Side-chain replacements in a minibinder against a Xanthomonas hydroxylase

The starting design was a 77-residue minibinder that laid a helix across the strands and neighboring loops of its target, a hydroxylase from Xanthomonas. All structures and effects on binding described here came from computational prediction, and none was measured in a laboratory.

Target sequence: MKVQYLEIVTCNTEEVCAAYAVQGAEFGEPVPELGNARTAHLAGGGLVGVRAPLRASERPVVRPYWLVEDIESAVSAIVEAGGTVAVPPMELPGRGRCAIYLLGGNDHGLWQR

Starting binder sequence: KKDKIFYITMKKTKKKLKMLFIFLGKFSEKLEDGTYIYKTYFEDIDGDEIEITIIAIEKLTDWELFLTWYDKWIENN

Predicted complex (target, then binder):
């Protein structure tokens, strides 16, 4: 399994980015298409993105988006494993297709390039 | 900074919201007052149609729509 995107939602974006930078992460400028996340490359591929909540009600979260070859098959497998799909596969132009699911009380995503 | 979205509603034809399964389509339009309306349609696991309406004071990116939709789903579950 590979993480395509590790989304970190926090009210303390500068503090979190600074902490990761001490560990060698190199964050760029905010990316509007990712909710103004600042991103850094992960050593094994993929990105980490750190952003503020989009709305006051959005809870802080660490959400991995797992890289998948076939997002429809992955959704079916997750449902069979007892996961709950919150957002079914949706096209994100220029980035592929994404979904969000809950498993074991935690947020997860899927990302098909 | 103020929220871009000032109205979200979810309309379900028959039942309490369940796990969504299929994306059916979406629609967007800029209204006369300069706001943006987004309508997204899903089918839940029981085959019931779900309509989510978002009204925003600014145009939303696809990522913002995706995450706003999730945030609304979480509120109902």

Along the binder's helix, W63, F66, Y70 and W73 faced a largely nonpolar surface that also held the target's acidic E7 and D107. Binder residues L20, F23 and F42 covered target P88 and M90, while D71 and E75 formed salt bridges with target R55. Each step was compared with the baseline, the best design up to that point.

The first step combined W63K and L67Q in the helix. W63 had rested against target Y5, L34, Y65, L92 and W111 and hydrogen-bonded to E7, and L67 had touched target L54. Predicted affinity decreased sharply. The variant could not be placed reliably, so its contacts were unknown, although exchanging two hydrophobic side chains for polar ones probably cost packing.

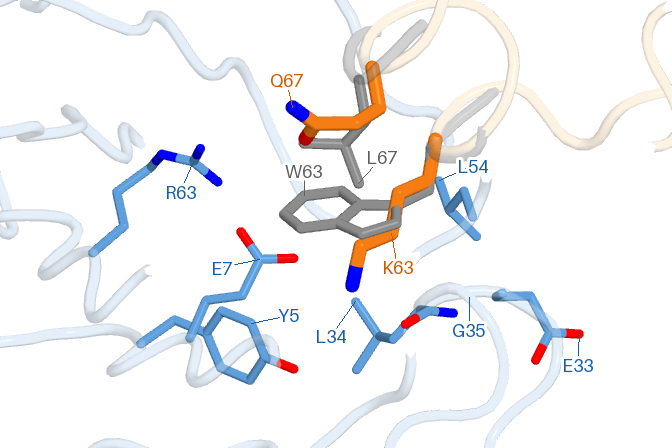
W63K and L67Q overlaid on the earlier pose near target E7, L34 and L54, with old side chains gray, new ones orange and target residues blue. Each close-up shows one of several predicted models, with close polar atoms joined by dashes; the description keeps to bonds found in a majority of the models.

The second step paired I8A, at a strand position touching target R55, with L67K, beside target L54. This variant came out behind in the prediction, again without a dependable pose. Both replacements removed a branched hydrophobic side chain, and either could have been responsible.

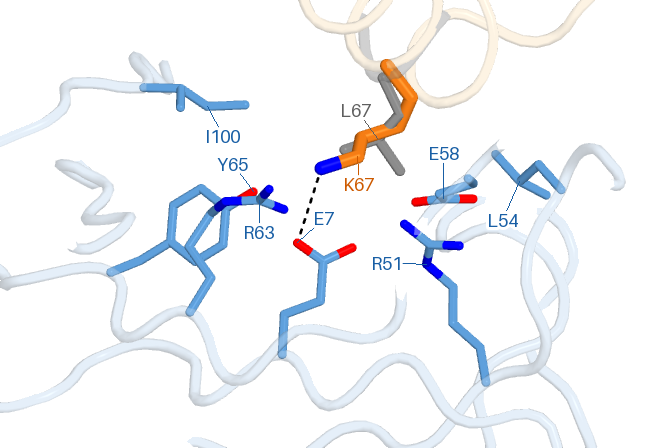
L67K near target R51, L54 and R63.

W63V alone then put a small branched residue where the indole had reached target E7 and the surrounding nonpolar side chains. The design fell far behind in the prediction. Its placement was uncertain, but valine was probably too short to fill the space, and it is also a poor helix former.

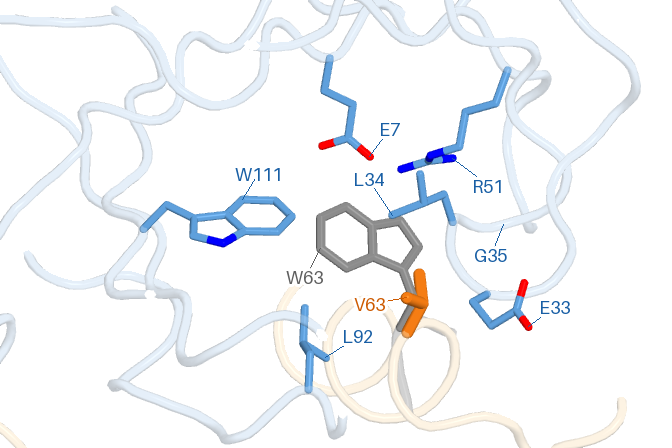
W63V near target E7, L34 and W111.

Next came F21V, on a strand that only grazed target P88, and K72F, at a helix position with no lasting target contact. Predicted affinity increased, and both replacements entered the baseline. V21 still grazed P88 and F72 found no steady partner, so the contacts did not explain the gain.

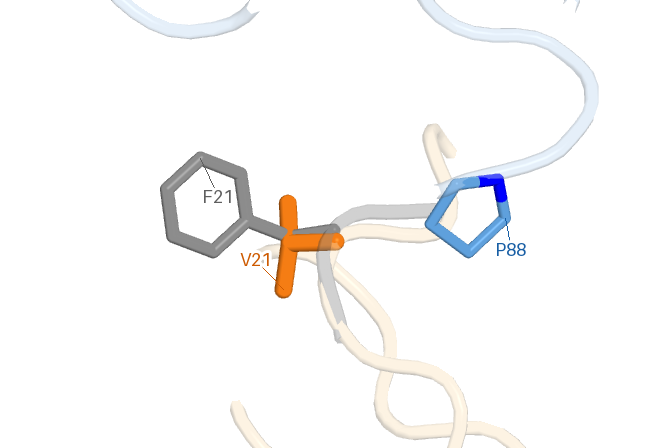
F21V beside target P88.

The fifth step joined I22K, on the fringe of target P88, to W63Y, at the tryptophan bonded to target E7. Predicted affinity was essentially unchanged, and the baseline was kept. K22 remained peripheral, while Y63 preserved the hydrogen bond and lay against target E33, L34 and G35. A second kind of aromatic hydrogen-bond donor appeared to suit the site.

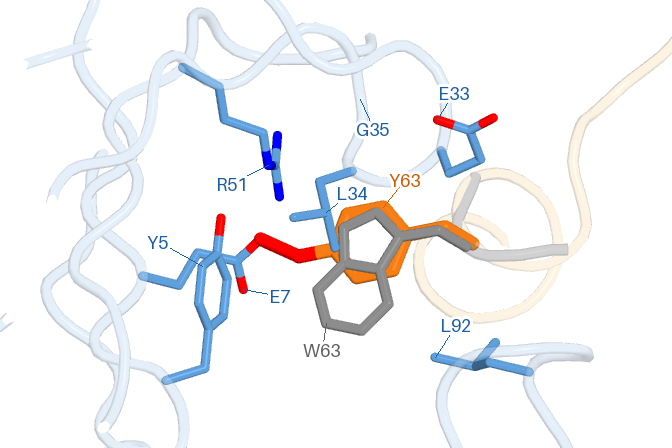
W63Y among target E7, E33, L34 and G35.

D3E, I22K and F66M were then made together. In a binder loop, D3 had touched target R55 and hydrogen-bonded to the backbone of A56. I22 had brushed target P88, and F66 had covered target V87, M90, L92, C98, A99 and I100. The variant came out ahead in the prediction, and all three replacements were carried forward.

E3 and K22 kept their predecessors' contacts, and M66 settled against target V87, L92, C98 and I100. Elsewhere, binder I8, T61 and W63 gained packing against target R55, E33 and E7, respectively. Flexible methionine may have let the helix seat better, but its contribution was not isolated.

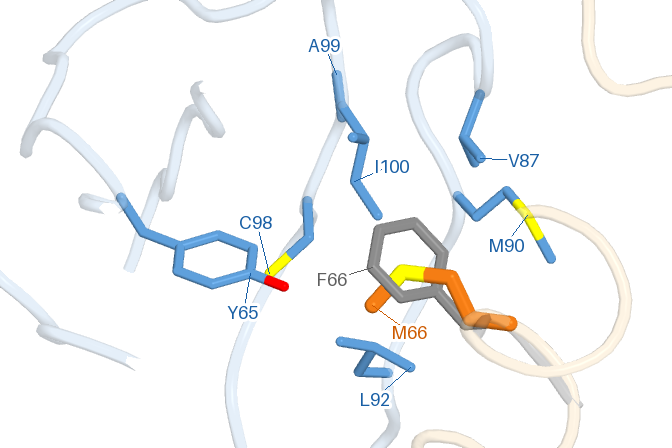
F66M against target V87, L92, C98 and I100.

The seventh step introduced K1Q, K22R and W63F. K1 had lacked a steady partner and K22 had skimmed target P88, whereas W63 had been surrounded by target side chains. The prediction put the variant about level with the baseline, which stayed in place. F63 packed against target Y5, E7, L34, Y65 and W111 without a hydrogen bond, suggesting that the ring mattered more than the bond to E7.

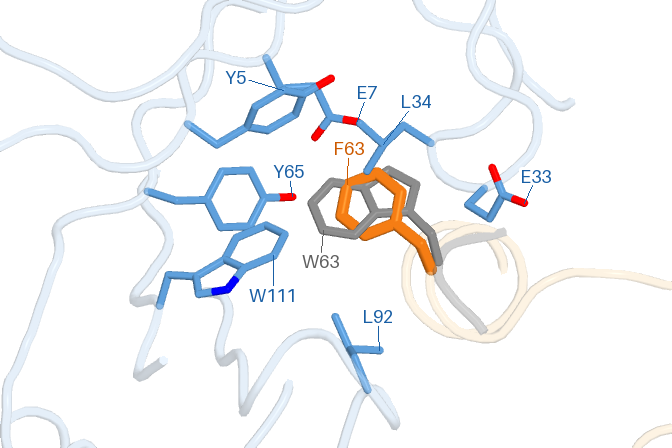
W63F among target Y5, E7, L34, Y65 and W111.

W63Y was next made by itself, again changing the ring that met target E7, L34 and W111. Predicted affinity held steady, and tryptophan was retained. Y63 hydrogen-bonded to target E7 and R51 and leaned toward E33 and G35. These contacts may have offset the packing it gave up on the target's aromatic residues.

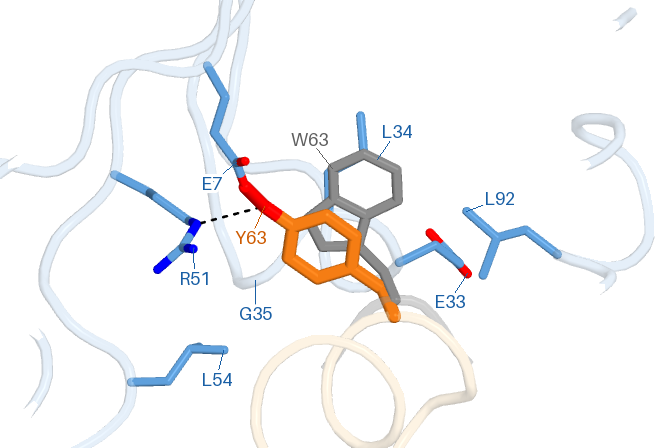
W63Y near target E7, E33, G35 and R51.

The ninth step combined K26H, at a strand position lightly touching target E91, with W63K, which removed the indole beside target E7. The pair came out behind in the prediction. H26 had no stable contact. K63 formed a salt bridge with E7 and a hydrogen bond to target Y65, but it lost target Y5, L92 and W111 and approached the positive charge of R51. The ion pair probably could not repay the lost packing, though K26H may have contributed.

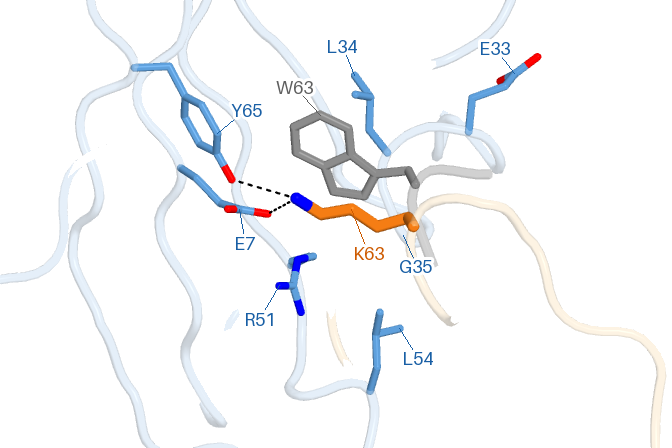
W63K near target E7, R51 and Y65.

L20Y, made alone, enlarged a binder loop residue that had rested on target P88. Predicted affinity decreased. Y20 still lay on the proline, and the contacts offered no clear cause.

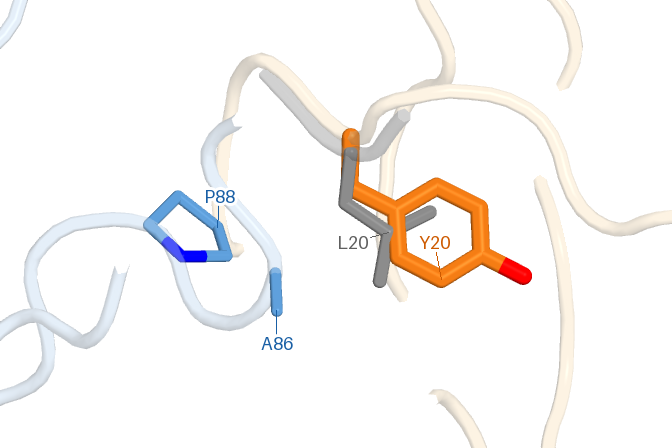
L20Y beside target A86 and P88.

The following step comprised E3S, W63K and D71E. E3 had contacted target R55 and A56, W63 had filled the site beside target E7, and D71 had engaged target R55, S57 and E58. In the prediction, the variant trailed the baseline. S3 lost the bond to the A56 backbone, and binder I5 and I8 left R55. K63 again paired with E7, while E71 kept the aspartate's partners. The missing ring and the looser hold on R55 were both plausible causes.

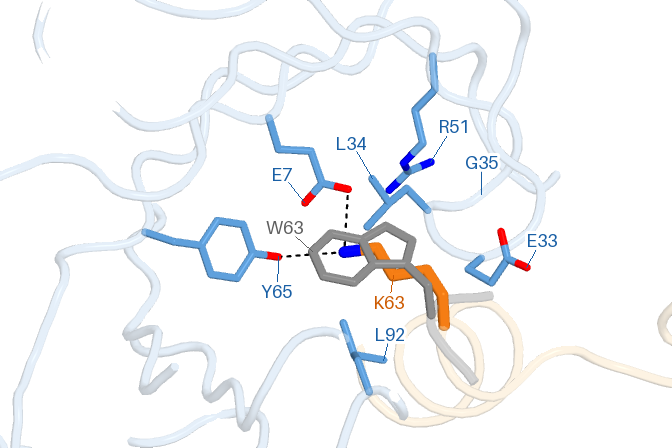
W63K near target E7, L34, Y65 and L92.

M66I, D71S and I74M changed three helix positions at once. M66 had lain against target V87, L92, C98 and I100, D71 had bonded to target R55 and S57, and I74 had touched target L102. A large decrease in predicted affinity followed. I66 met target M90 but no longer reached C98 or I100, S71 lost both the salt bridge and the hydrogen bond, and M74 stayed on L102. Shorter reach at position 66, lost charge at position 71, or both probably accounted for the drop.

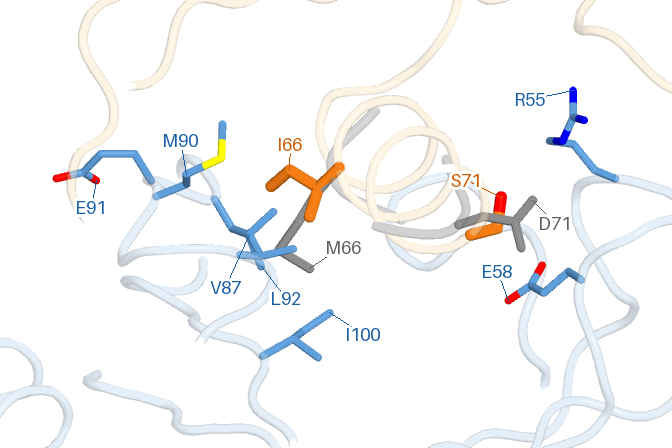
M66I and D71S with target R55, E58, V87, M90 and L92.

The thirteenth step paired W63K, beside target E7, with Y70E. Y70 had packed against target R63, A86, V87 and I100 and hydrogen-bonded to D107. This design came out far behind in the prediction. Both new residues formed salt bridges, K63 with E7 and E70 with R63, but E70 also sat close to the negative D107. Charge pairing seemed a poor substitute for two aromatic rings, particularly where repulsion replaced a hydrogen bond.

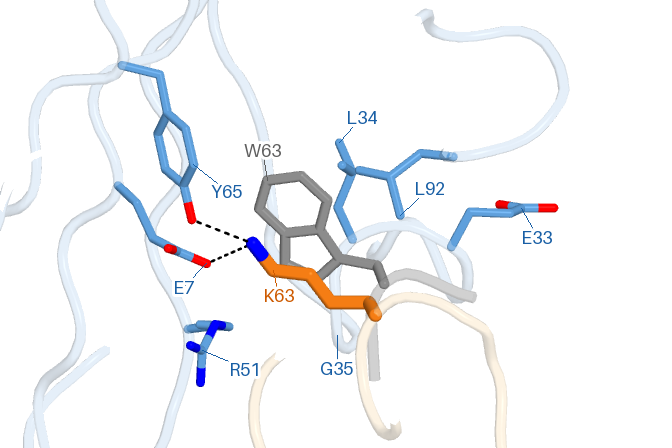
W63K near target E7, E33, L34 and Y65.

F42V and M66L followed. From a binder strand, F42 had covered target P88 and M90, while M66 had extended to target L92 and C98. Predicted affinity decreased steeply. V42 kept only P88, and L66 touched target V87, M90 and I100 but missed L92 and C98. Like isoleucine, leucine lost the C98 contact shared by methionine and phenylalanine, which suggested that reach mattered, although the smaller residue at position 42 could also have explained the result.

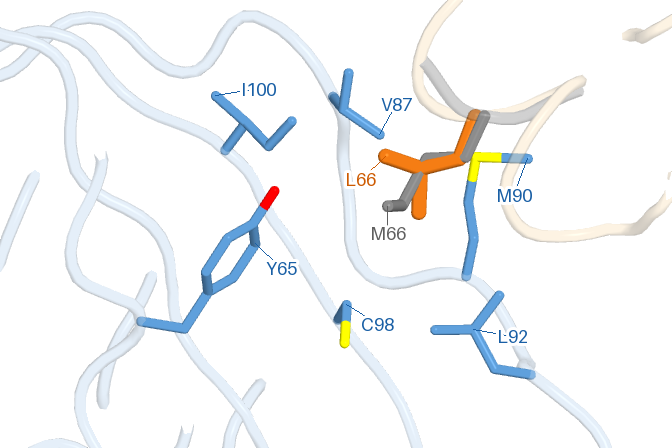
M66L among target V87, M90, C98 and I100.

W73I and I74Q altered the far end of the helix, where W73 had lain on target T84 and A86 and I74 on target L102. The prediction placed this variant behind the baseline. I73 only brushed A86, and Q74 made glancing contact with A86 and L102. The smaller and the more polar side chain apparently left this patch less well covered.

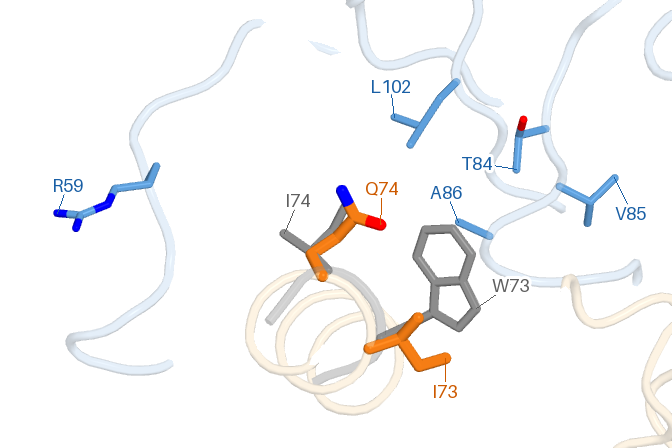
W73I and I74Q near target T84, A86 and L102.

The sixteenth step made the single replacement W69I, at a helix position that had touched target V87. Predicted affinity increased greatly, and I69 joined the baseline. The isoleucine packed against target M90 instead, while binder D62 gained contact with target L92 and M66 lost contact with V87. The gain belonged to this replacement alone. One possible reason was that the bulky indole had hindered the fit of the helix against the target loop.

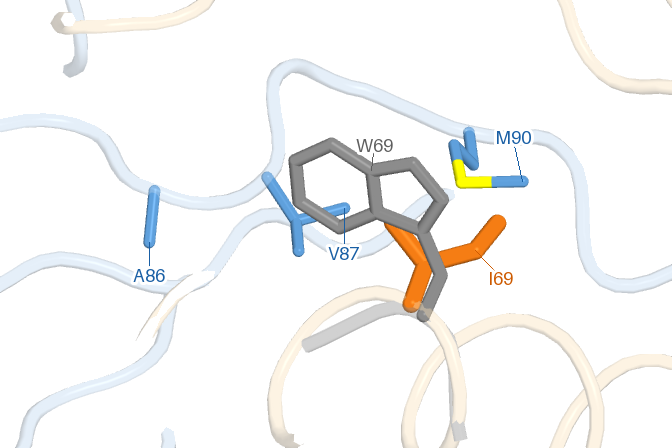
W69I beside target A86, V87 and M90.

On that baseline, I5E changed a loop residue touching target R55, and W73M changed the ring spanning target T84, A86 and L102. Predicted affinity decreased. E5 made no lasting contact despite carrying a charge opposite to that of R55, and M73 retained only A86. A backbone hydrogen bond between binder L20 and target V85 also disappeared. Reduced nonpolar coverage at either site could have been the cause.

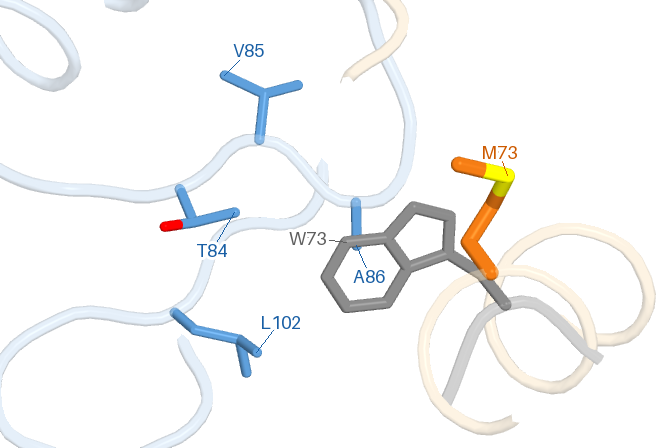
W73M near target T84, A86 and L102.

L20F replaced the loop leucine that packed on target P88 and bonded through its backbone to V85. The variant came out about even in the prediction and was not adopted. F20 preserved both interactions. Since phenylalanine was tolerated, the earlier loss with tyrosine may have reflected its hydroxyl group more than its ring, although the two were tried on different baselines.

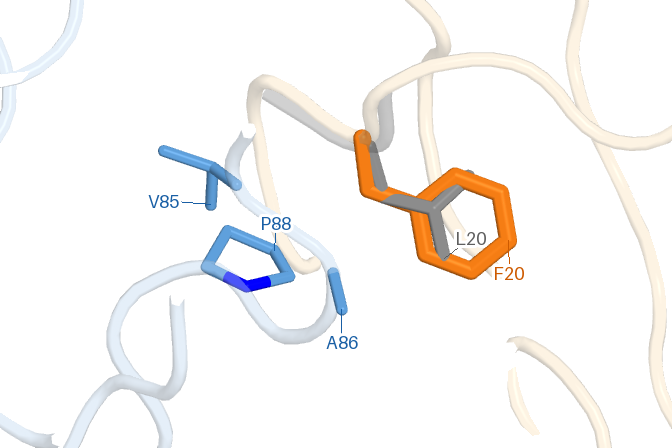
L20F beside target V85, A86 and P88.

The best design overall carried D3E, F21V, I22K, F66M, W69I and K72F. It came out far ahead of the starting design in the prediction, with a confidently modelled interface.

Final binder sequence: KKEKIFYITMKKTKKKLKMLVKFLGKFSEKLEDGTYIYKTYFEDIDGDEIEITIIAIEKLTDWELMLTIYDFWIENN

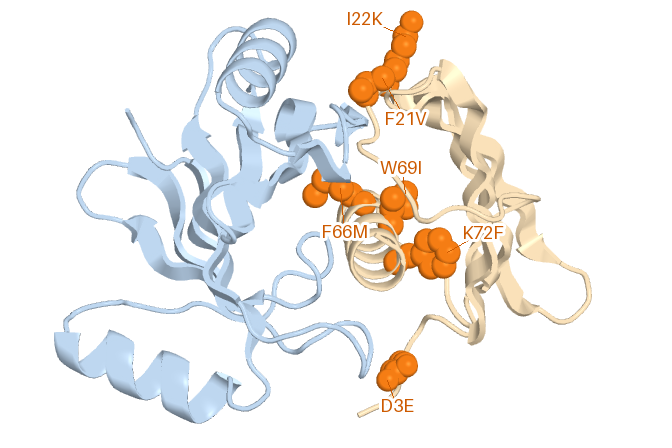
The final complex, with the target pale blue, the binder pale orange and the side chains that differ from the start shown as orange spheres.

Against this target, the predictions favored a helix with a broad hydrophobic face. Binder position 63 called for an aromatic ring beside target E7 and L34, with tryptophan, tyrosine and phenylalanine performing similarly. Position 69 did much better with isoleucine, lying against target M90, than with tryptophan. Evidence from combined replacements also supported a long, flexible methionine at position 66 reaching target C98, tyrosine at position 70 bonded to target D107, and large rings at positions 42 and 73.

Around that core, the favored designs held the target's R55 loop with acidic residues at binder positions 3 and 71 and nonpolar ones at 5 and 8. They kept leucine at position 67 against target L54, and leucine or phenylalanine at position 20 against target P88. The predictions disfavored valine at 63, tyrosine at 20, and combinations that shortened the main packing residues or exchanged interface rings for charged side chains, even when those charges formed new salt bridges.